# Reading a nanobody interface on a cyclophilin TM1367-like protein

The surface this nanobody covers combines a helix rich in charged residues, a neighbouring strand, a loop bearing proline and valine, and part of a second helix. It belongs to a cyclophilin TM1367-like domain-containing protein, of which the sequence here may be just one domain.

Target sequence: MKLRIKSDSLRIRVGRSELERFLREGRIEDTIHFGAAPEARLTYALEASPVEAAQTQVRYSPQEVAVVLTPGQIRQWNQKEEVGVYTQVPLAPGSALEVVVEKDFACLDRDDEDNKDTFANPHTTACQAG

Starting nanobody: QVQLQESGGGLVQPGGSLRLSCAASGDNFRGYAMGWYRQAPGHQRELVAVKTGRGYIYYTESVKGRFTISRDNARKMVYLQMNSLKPEDTAVYYCNAIPLKELYTGSEDYNYWGQGTQVTVSS

Predicted structure:
């Protein structure tokens, strides 16, 4: 699972096997370690709410960033043609966190290893650098 | 296929506590959102709490801070600890299981229910 942070913007890219596990279990995560101390880590996760009335949210703690999607968003995203979920989470009045969750599509200008767990790209053109 | 059996309901005084239990049968328990719903006479069935196998938790507003959902994936059990009970909590409580894959792929046929257990909060 790939995470990009740029200012008040979060982007998650999900491989084919990761999406399958997400749909089955309702959560996928990865952890980066910054040192030997137990707290020197960040877990970044994609989580599925089973509650139809829930809202998209980002759950934060010092060691965790979790993007929580609604059942409706997940059903729409799981459609074959759908690239991703594009939404916002309010921060302060007039300010929002941009949230993007996308399928990781195969790209001709990537290494075979980088394409190993990707979705079939309907256009076999070069991808934008992410 | 899941079968659900609730237990632990009963009569309790206001301010009292009860612990509901639900035993699940079947495979892939971790792949289910396990929940508690309740229905009072003359009211629609409402969601109380839900917990996924990976630890997502939701509570309806009226029970936050008083009720705690927990689950034991190895024993295929889900629990609802109900504290500071109020007369308004009087209802039949139902265990519920939703397979996450079917929920997220648009299938609506796999919502499993227990038979219910009565909770009565009265002086």
């Amino acid at each position: 699972m790939k995470l990009r942070i740029k200012s008040d913007s979060l982007r998650i890219r999900v491989g084919r096997s990761e999406l399958e596990r997400f749909l089955r279990e309702g959560r996928i995560e990865d952890t980066i370690h910054f040192g030997a101390a137990p707290e020197a880590r960040l877990t970044y996760a994609l989580e599925a709410s089973p509650v139809e009335a829930a809202q998209t949210q980002v759950r934060y703690s010092p060691q965790e960033v979790a993007v929580v999607l609604t059942p409706g968003q997940i059903r729409q995203w799981n459609q074959k043609e759908e690239v991703g979920v594009y939404t916002q989470v309010p921060l302060a009045p007039g300010s929002a966190l941009e949230v993007v969750v996308e399928k990781d599509f195969a790209c001709l200008d990537r290494d075979d290893e980088d394409n190993k767990d990707t979705f079939a790209n309907p256009h076999t053109t070069a991808c934008q650098a992410g | 296929q899941v079968q659900l059996q609730e237990s632990g309901g009963g009569l309790v005084q206001p301010g009292g506590s009860l612990r509901l239990s639900c035993a699940a049968s079947g495979d892939n328990f971790r792949g289910y959102a396990m929940g508690w719903y309740r229905q009072a006479p003359g009211h629609q069935r409402e969601l109380v709490a839900v917990k996924t196998g990976r630890g997502y938790i939701y509570y309806t507003e009226s029970v936050k801070g008083r009720f705690t959902i927990s689950r034991d994936n190895a024993r295929k059990m889900v629990y609802l600890q109900m504290n500071s009970l109020k007369p308004e909590d009087t209802a039949v409580y139902y265990c519920n299981a939703i397979p996450l894959k079917e929920l997220y792929t648009g299938s609506e046929d796999y919502n499993y229910w227990g038979q219910g257990t009565q909770v009565t909060v009265s002086s």

Numbering runs sequentially along each chain and follows no antibody scheme. All structures and changes in binding come from computational prediction, and none is measured. Each candidate is built from, and compared with, the best design so far.

## Lys101→Tyr

What happens when Lys101, in the binder's CDR3 loop, becomes tyrosine?

Predicted affinity increases, and the mutation is carried forward. The lysine residue makes a backbone-to-backbone hydrogen bond with the target's Leu23, whereas tyrosine rests against both Leu23 and Arg24. A flat, uncharged ring probably suits this stretch of helix better than a positive charge beside an arginine.

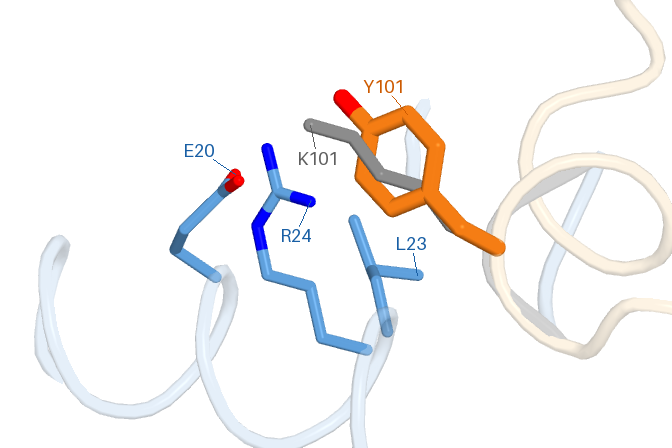
Lys101→Tyr near the target's Glu20, Leu23 and Arg24, with the old side chain in gray, the new one in orange and target residues in blue. Here and below, any dashes link polar atoms that lie close in one sampled model; a bond that most other predictions lack is treated as absent in the text.

## Tyr104→Lys

How does the binder fare with lysine in place of its CDR3 Tyr104?

Computed binding goes down sharply, so tyrosine stays. Its ring lies among the target's Leu23, Ala48, Ser49, Pro71 and Ile74, and it hydrogen-bonds to the backbone of Ala48 and Ser49. With lysine, no reliable bound structure emerges. Burying a charge in such nonpolar surroundings is a likely cause.

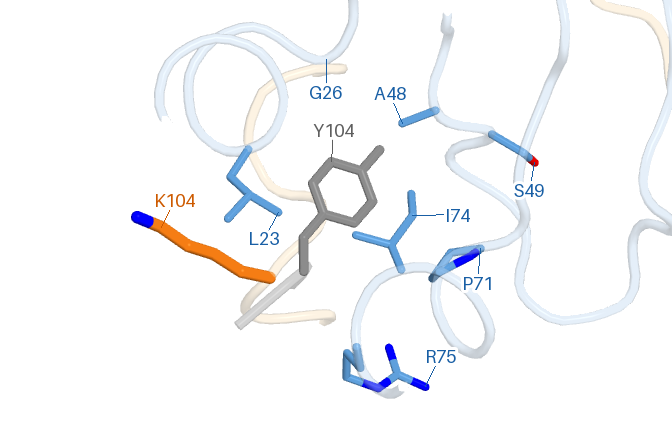
Tyr104→Lys with the target's Leu23, Ala48, Ser49, Pro71 and Ile74.

## Ala33→Leu and Tyr101→Arg

What follows from pairing Ala33→Leu in the binder's CDR1 with Tyr101→Arg in CDR3?

The pair is predicted to be severely damaging and is dropped. Beforehand, Ala33 touches the target's Pro50, and Tyr101 covers Leu23 and Arg24. Afterwards, the binder cannot be placed with confidence. Leucine may crowd Pro50, or arginine may be a poor substitute for the ring, but this candidate cannot separate the two.

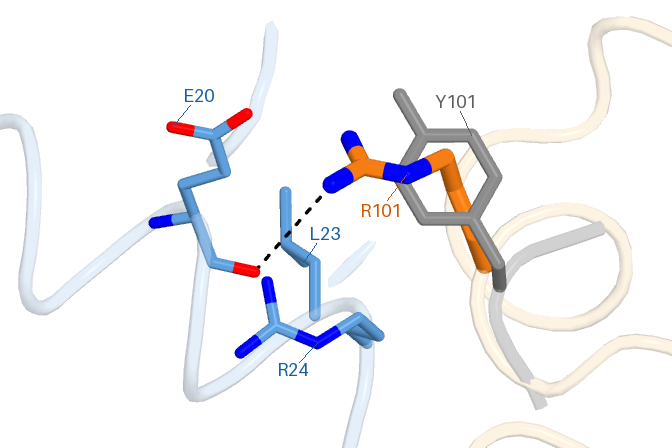
Tyr101→Arg beside the target's Glu20, Leu23 and Arg24.

## Tyr56→Pro

What does proline do at the binder's position 56, in CDR2?

Predicted affinity decreases, and Tyr56 is retained. Tyrosine spreads across the target's Glu47, Ser49, Pro50 and Val68 and hydrogen-bonds to Ser49, while proline reaches only Glu47 and Ala48.

The binder's Leu100 gains contact with Arg24, but its Arg54 loses a salt bridge to Glu25 and a hydrogen bond to the Arg27 backbone. Proline may therefore both remove useful surface and distort the loop.

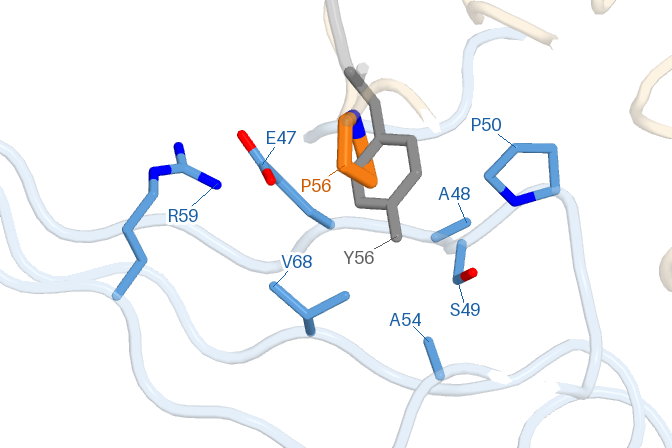
Tyr56→Pro with the target's Glu47, Ala48, Ser49, Pro50 and Val68.

## Arg54→Tyr and Leu100→Phe

How do two aromatic substitutions in the binder, Arg54→Tyr in CDR2 and Leu100→Phe in CDR3, affect the complex?

Computed binding goes down steeply, and neither is kept. Arg54 forms salt bridges with the target's Glu25 and Glu29. Tyrosine cannot, although it touches Gly26, Arg27 and Glu47 and hydrogen-bonds to the backbone of Gly26 and Ala48.

Phe100 settles against Glu25 and Gly26, which leucine only grazes. Meanwhile, the binder's Tyr101 loses contact with Leu23 and Arg24, and its Tyr104 loses the bond to Ala48. The missing salt bridges and the disturbed CDR3 could both contribute.

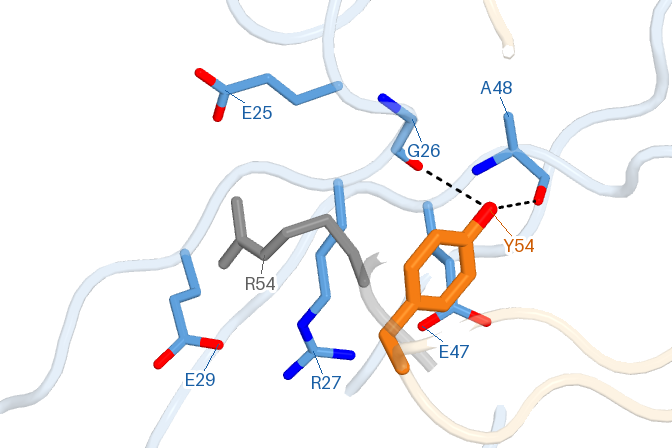
Arg54→Tyr among the target's Glu25, Gly26, Arg27, Glu29, Glu47 and Ala48.

## Leu103→Ile

What is the effect of exchanging the binder's CDR3 Leu103 for its isomer, isoleucine?

The exchange is predicted to be damaging, so leucine remains. Both residues touch the target's Pro50 and Pro71 and hydrogen-bond to Arg75 through their own backbone, so the contacts do not explain the difference. Isoleucine branches closer to the backbone and may fit less comfortably.

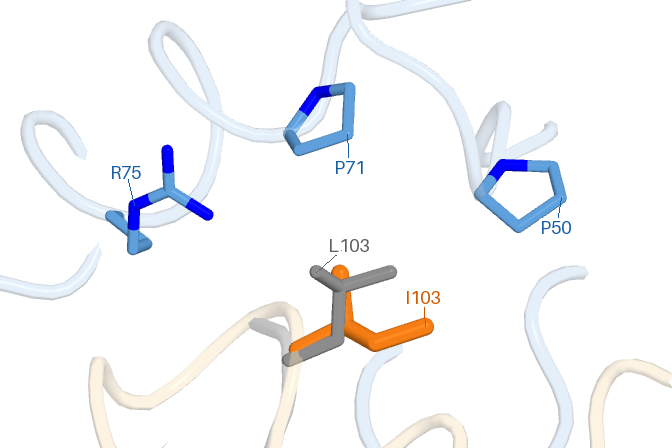
Leu103→Ile next to the target's Pro50, Pro71 and Arg75.

## Gly31→Ala and Tyr56→Phe

What if the binder takes Gly31→Ala in CDR1 together with Tyr56→Phe in CDR2?

The combination is predicted to be tolerated, with no clear gain, and is not adopted. Glycine skims the target's Arg24, and alanine finds no consistent partner. Phenylalanine gives up the hydrogen bond to Ser49 but keeps tyrosine's other contacts and adds Ala54. The ring seems to matter more than its hydroxyl, though the two mutations could offset each other.

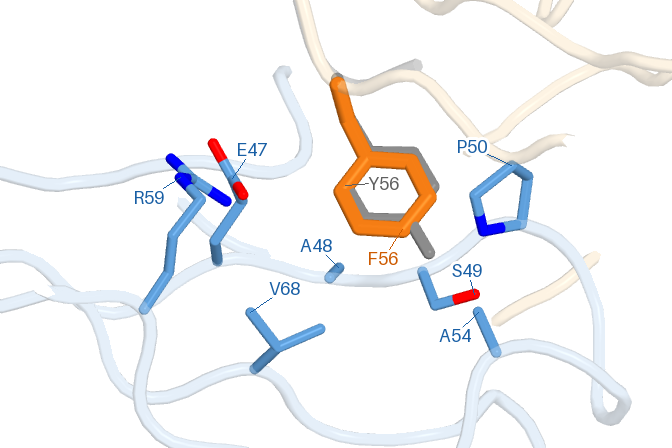
Tyr56→Phe with the target's Glu47, Ser49, Pro50, Ala54 and Val68.

## Arg54→Asp

Does reversing the charge of the binder's Arg54 change the prediction?

Predicted affinity decreases greatly, and arginine stays. Despite lying near the target's positive Arg27, it bonds to that residue's backbone and pairs with Glu25 and Glu29. Aspartate loses all of this and puts a negative charge near Glu25. This single mutation suggests that the two glutamates matter more to charge preference here than Arg27 does.

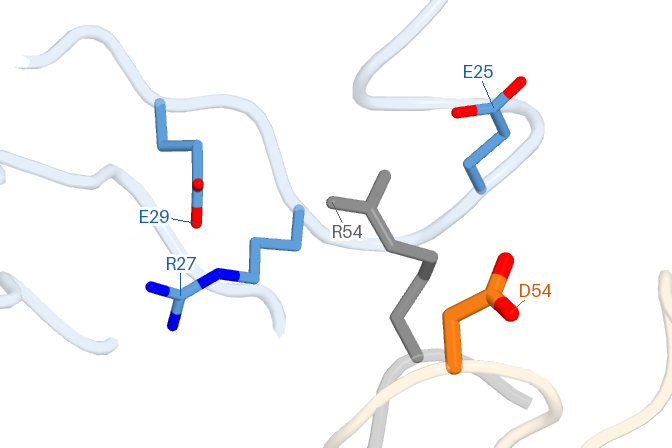
Arg54→Asp near the target's Glu25, Arg27 and Glu29.

## Leu103→Thr

How does the smaller, polar threonine perform at the binder's position 103?

It is predicted to be highly damaging and is set aside. The backbone hydrogen bond to the target's Arg75 survives, but the contacts with Pro50 and Pro71 vanish. The binder's Leu100 picks up Pro50, while its Tyr58 loses Val51 and its Tyr104 loses the bond to Ala48. Threonine shares isoleucine's early branching and offers less nonpolar surface, which may explain the larger drop.

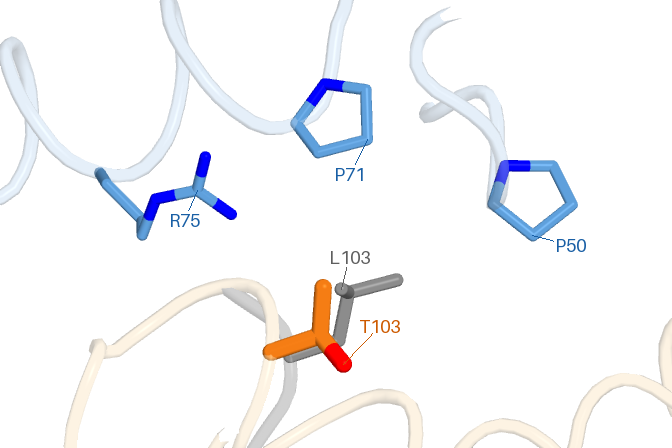
Leu103→Thr with the target's Pro50, Pro71 and Arg75.

## Gly31→Tyr

What comes of placing tyrosine at the binder's Gly31?

Computed binding goes up, and this candidate becomes the best design so far. Where glycine hardly reaches the target's Arg24, tyrosine lies against both Arg24 and Glu25. The ring presumably spans a gap that glycine and alanine are too small to fill, meeting the carbon-rich stems of these charged side chains.

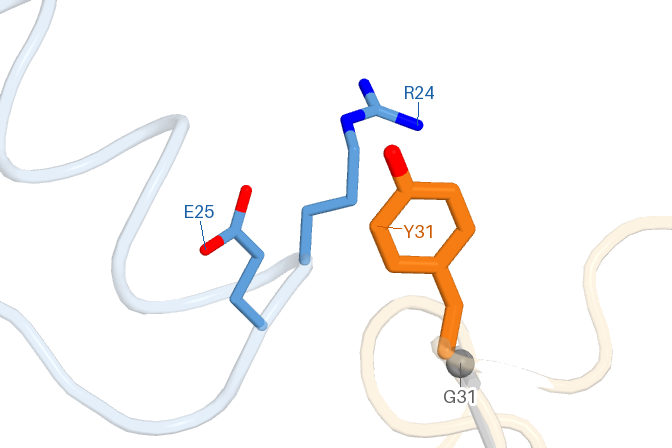
Gly31→Tyr beside the target's Arg24 and Glu25.

## Tyr58→Asp

How does aspartate compare with the binder's Tyr58, in CDR2?

Predicted affinity is essentially unchanged, so Tyr58 stays. Its contact with the target's Val51 dwindles to a light touch, and the binder's Leu103 gains contact with Pro71. That a charge is accepted suggests this position is fairly exposed to solvent.

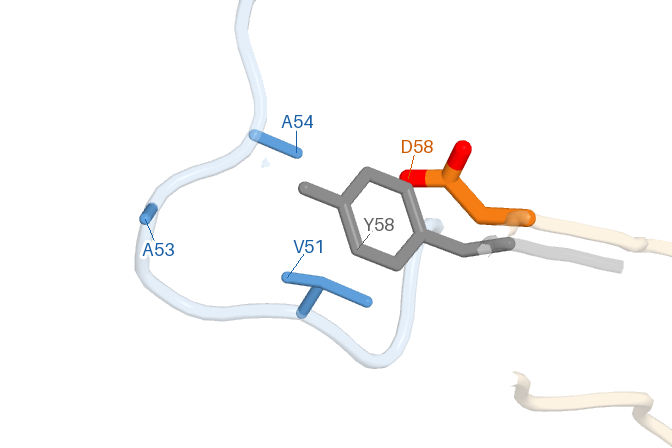
Tyr58→Asp near the target's Val51, Ala53 and Ala54.

## Tyr58→Thr

And what does threonine do in place of the binder's Tyr58?

This mutation is predicted to be tolerated but brings no advantage and is left behind. Threonine only brushes the target's Val51, while the binder's Leu103 and Thr105 gain contacts with Pro71 and Leu23, respectively. Either the ring contributes little or these shifts compensate for it.

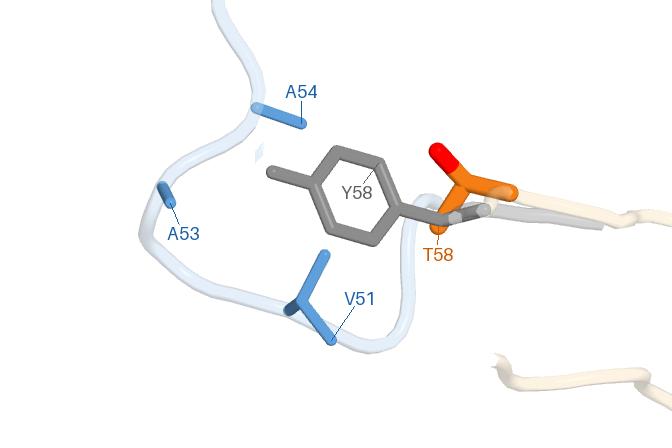
Tyr58→Thr near the target's Val51, Ala53 and Ala54.

## Tyr58→Leu

Does a nonpolar leucine at the binder's position 58 behave differently?

Computed binding holds about level, and tyrosine is again retained. Leucine makes only glancing contact with the target's Val51 and Ala54, and the binder's Leu103 again meets Pro71. With charged, polar and nonpolar replacements faring alike, this position appears peripheral.

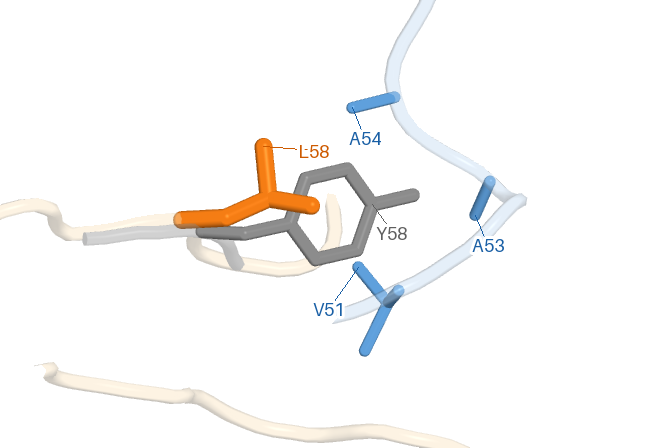
Tyr58→Leu near the target's Val51, Ala53 and Ala54.

## Pro99→Asp and Tyr104→Leu

What results from combining Pro99→Asp and Tyr104→Leu in the binder's CDR3?

The pair is predicted to be advantageous, and both are carried forward. Neither proline nor aspartate at 99 has a lasting contact with the target. Leu104 keeps tyrosine's contacts with Leu23, Ala48, Pro71 and Ile74 but gives up Ser49, hydrogen bond included. The binder's Leu103 gains Pro71, and its Leu100 loses Glu25.

Leucine may fit the nonpolar pocket better, or position 99 may alter the loop's shape. This candidate alone cannot tell which.

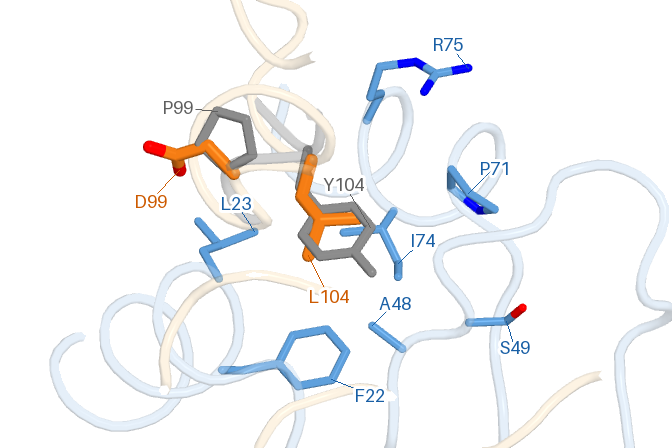
Pro99→Asp and Tyr104→Leu, with the target's Leu23, Ala48, Ser49, Pro71 and Ile74.

## Leu104→Tyr

What happens if the binder's position 104 returns to tyrosine while Asp99 stays?

Predicted affinity decreases, so leucine is kept. Tyrosine touches the same target residues, Leu23, Ala48, Pro71 and Ile74, and adds hydrogen bonds to the backbone of Ala48 and Ser49. The binder's Val50 and Tyr58 also gain contacts with Val51 and Ala53, respectively.

These additions do not account for the decline, and nonpolar fit may simply count for more than hydrogen bonding here. Leucine is thus favored when Asp99 is present, while the contribution of Asp99 itself remains unknown.

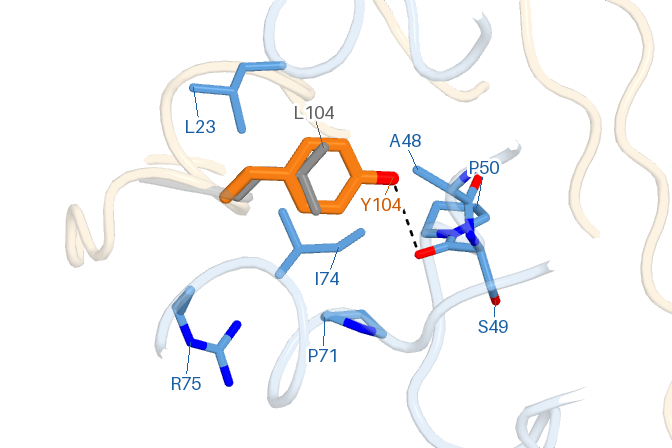
Leu104→Tyr with the target's Leu23, Ala48, Ser49, Pro71 and Ile74.

## The resulting design

The best design overall carries Gly31→Tyr, Pro99→Asp, Lys101→Tyr and Tyr104→Leu. Its predicted binding is far stronger than that of the starting nanobody, and its interface is modelled with confidence.

Final nanobody: QVQLQESGGGLVQPGGSLRLSCAASGDNFRYYAMGWYRQAPGHQRELVAVKTGRGYIYYTESVKGRFTISRDNARKMVYLQMNSLKPEDTAVYYCNAIDLYELLTGSEDYNYWGQGTQVTVSS

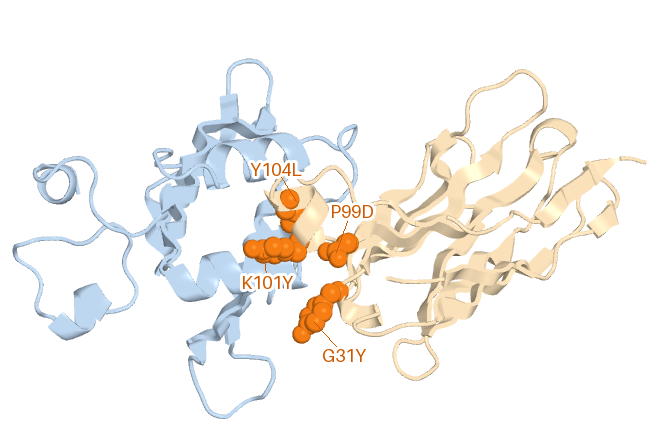
The whole final complex, with the target in pale blue, the binder in pale orange and side chains that differ from the start as orange spheres.

## What this target wants from a binder

The predictions favor a nonpolar core in CDR3, with the binder's Leu104 among the target's Leu23, Ala48, Pro71 and Ile74, and its Leu103 against Pro50 and Pro71. They also favor tyrosines at binder positions 31 and 101, covering the helix from Leu23 to Glu25. In CDR2, they favor arginine at 54 to pair with Glu25 and Glu29, and an aromatic ring at 56 over the surface around Pro50. Position 58 accepts varied side chains.

The predictions argue against lysine at 104, aspartate at 54, proline at 56, and isoleucine or threonine at 103. Ala33→Leu with Tyr101→Arg, and Arg54→Tyr with Leu100→Phe, are disfavored as pairs, with the share of each mutation unresolved.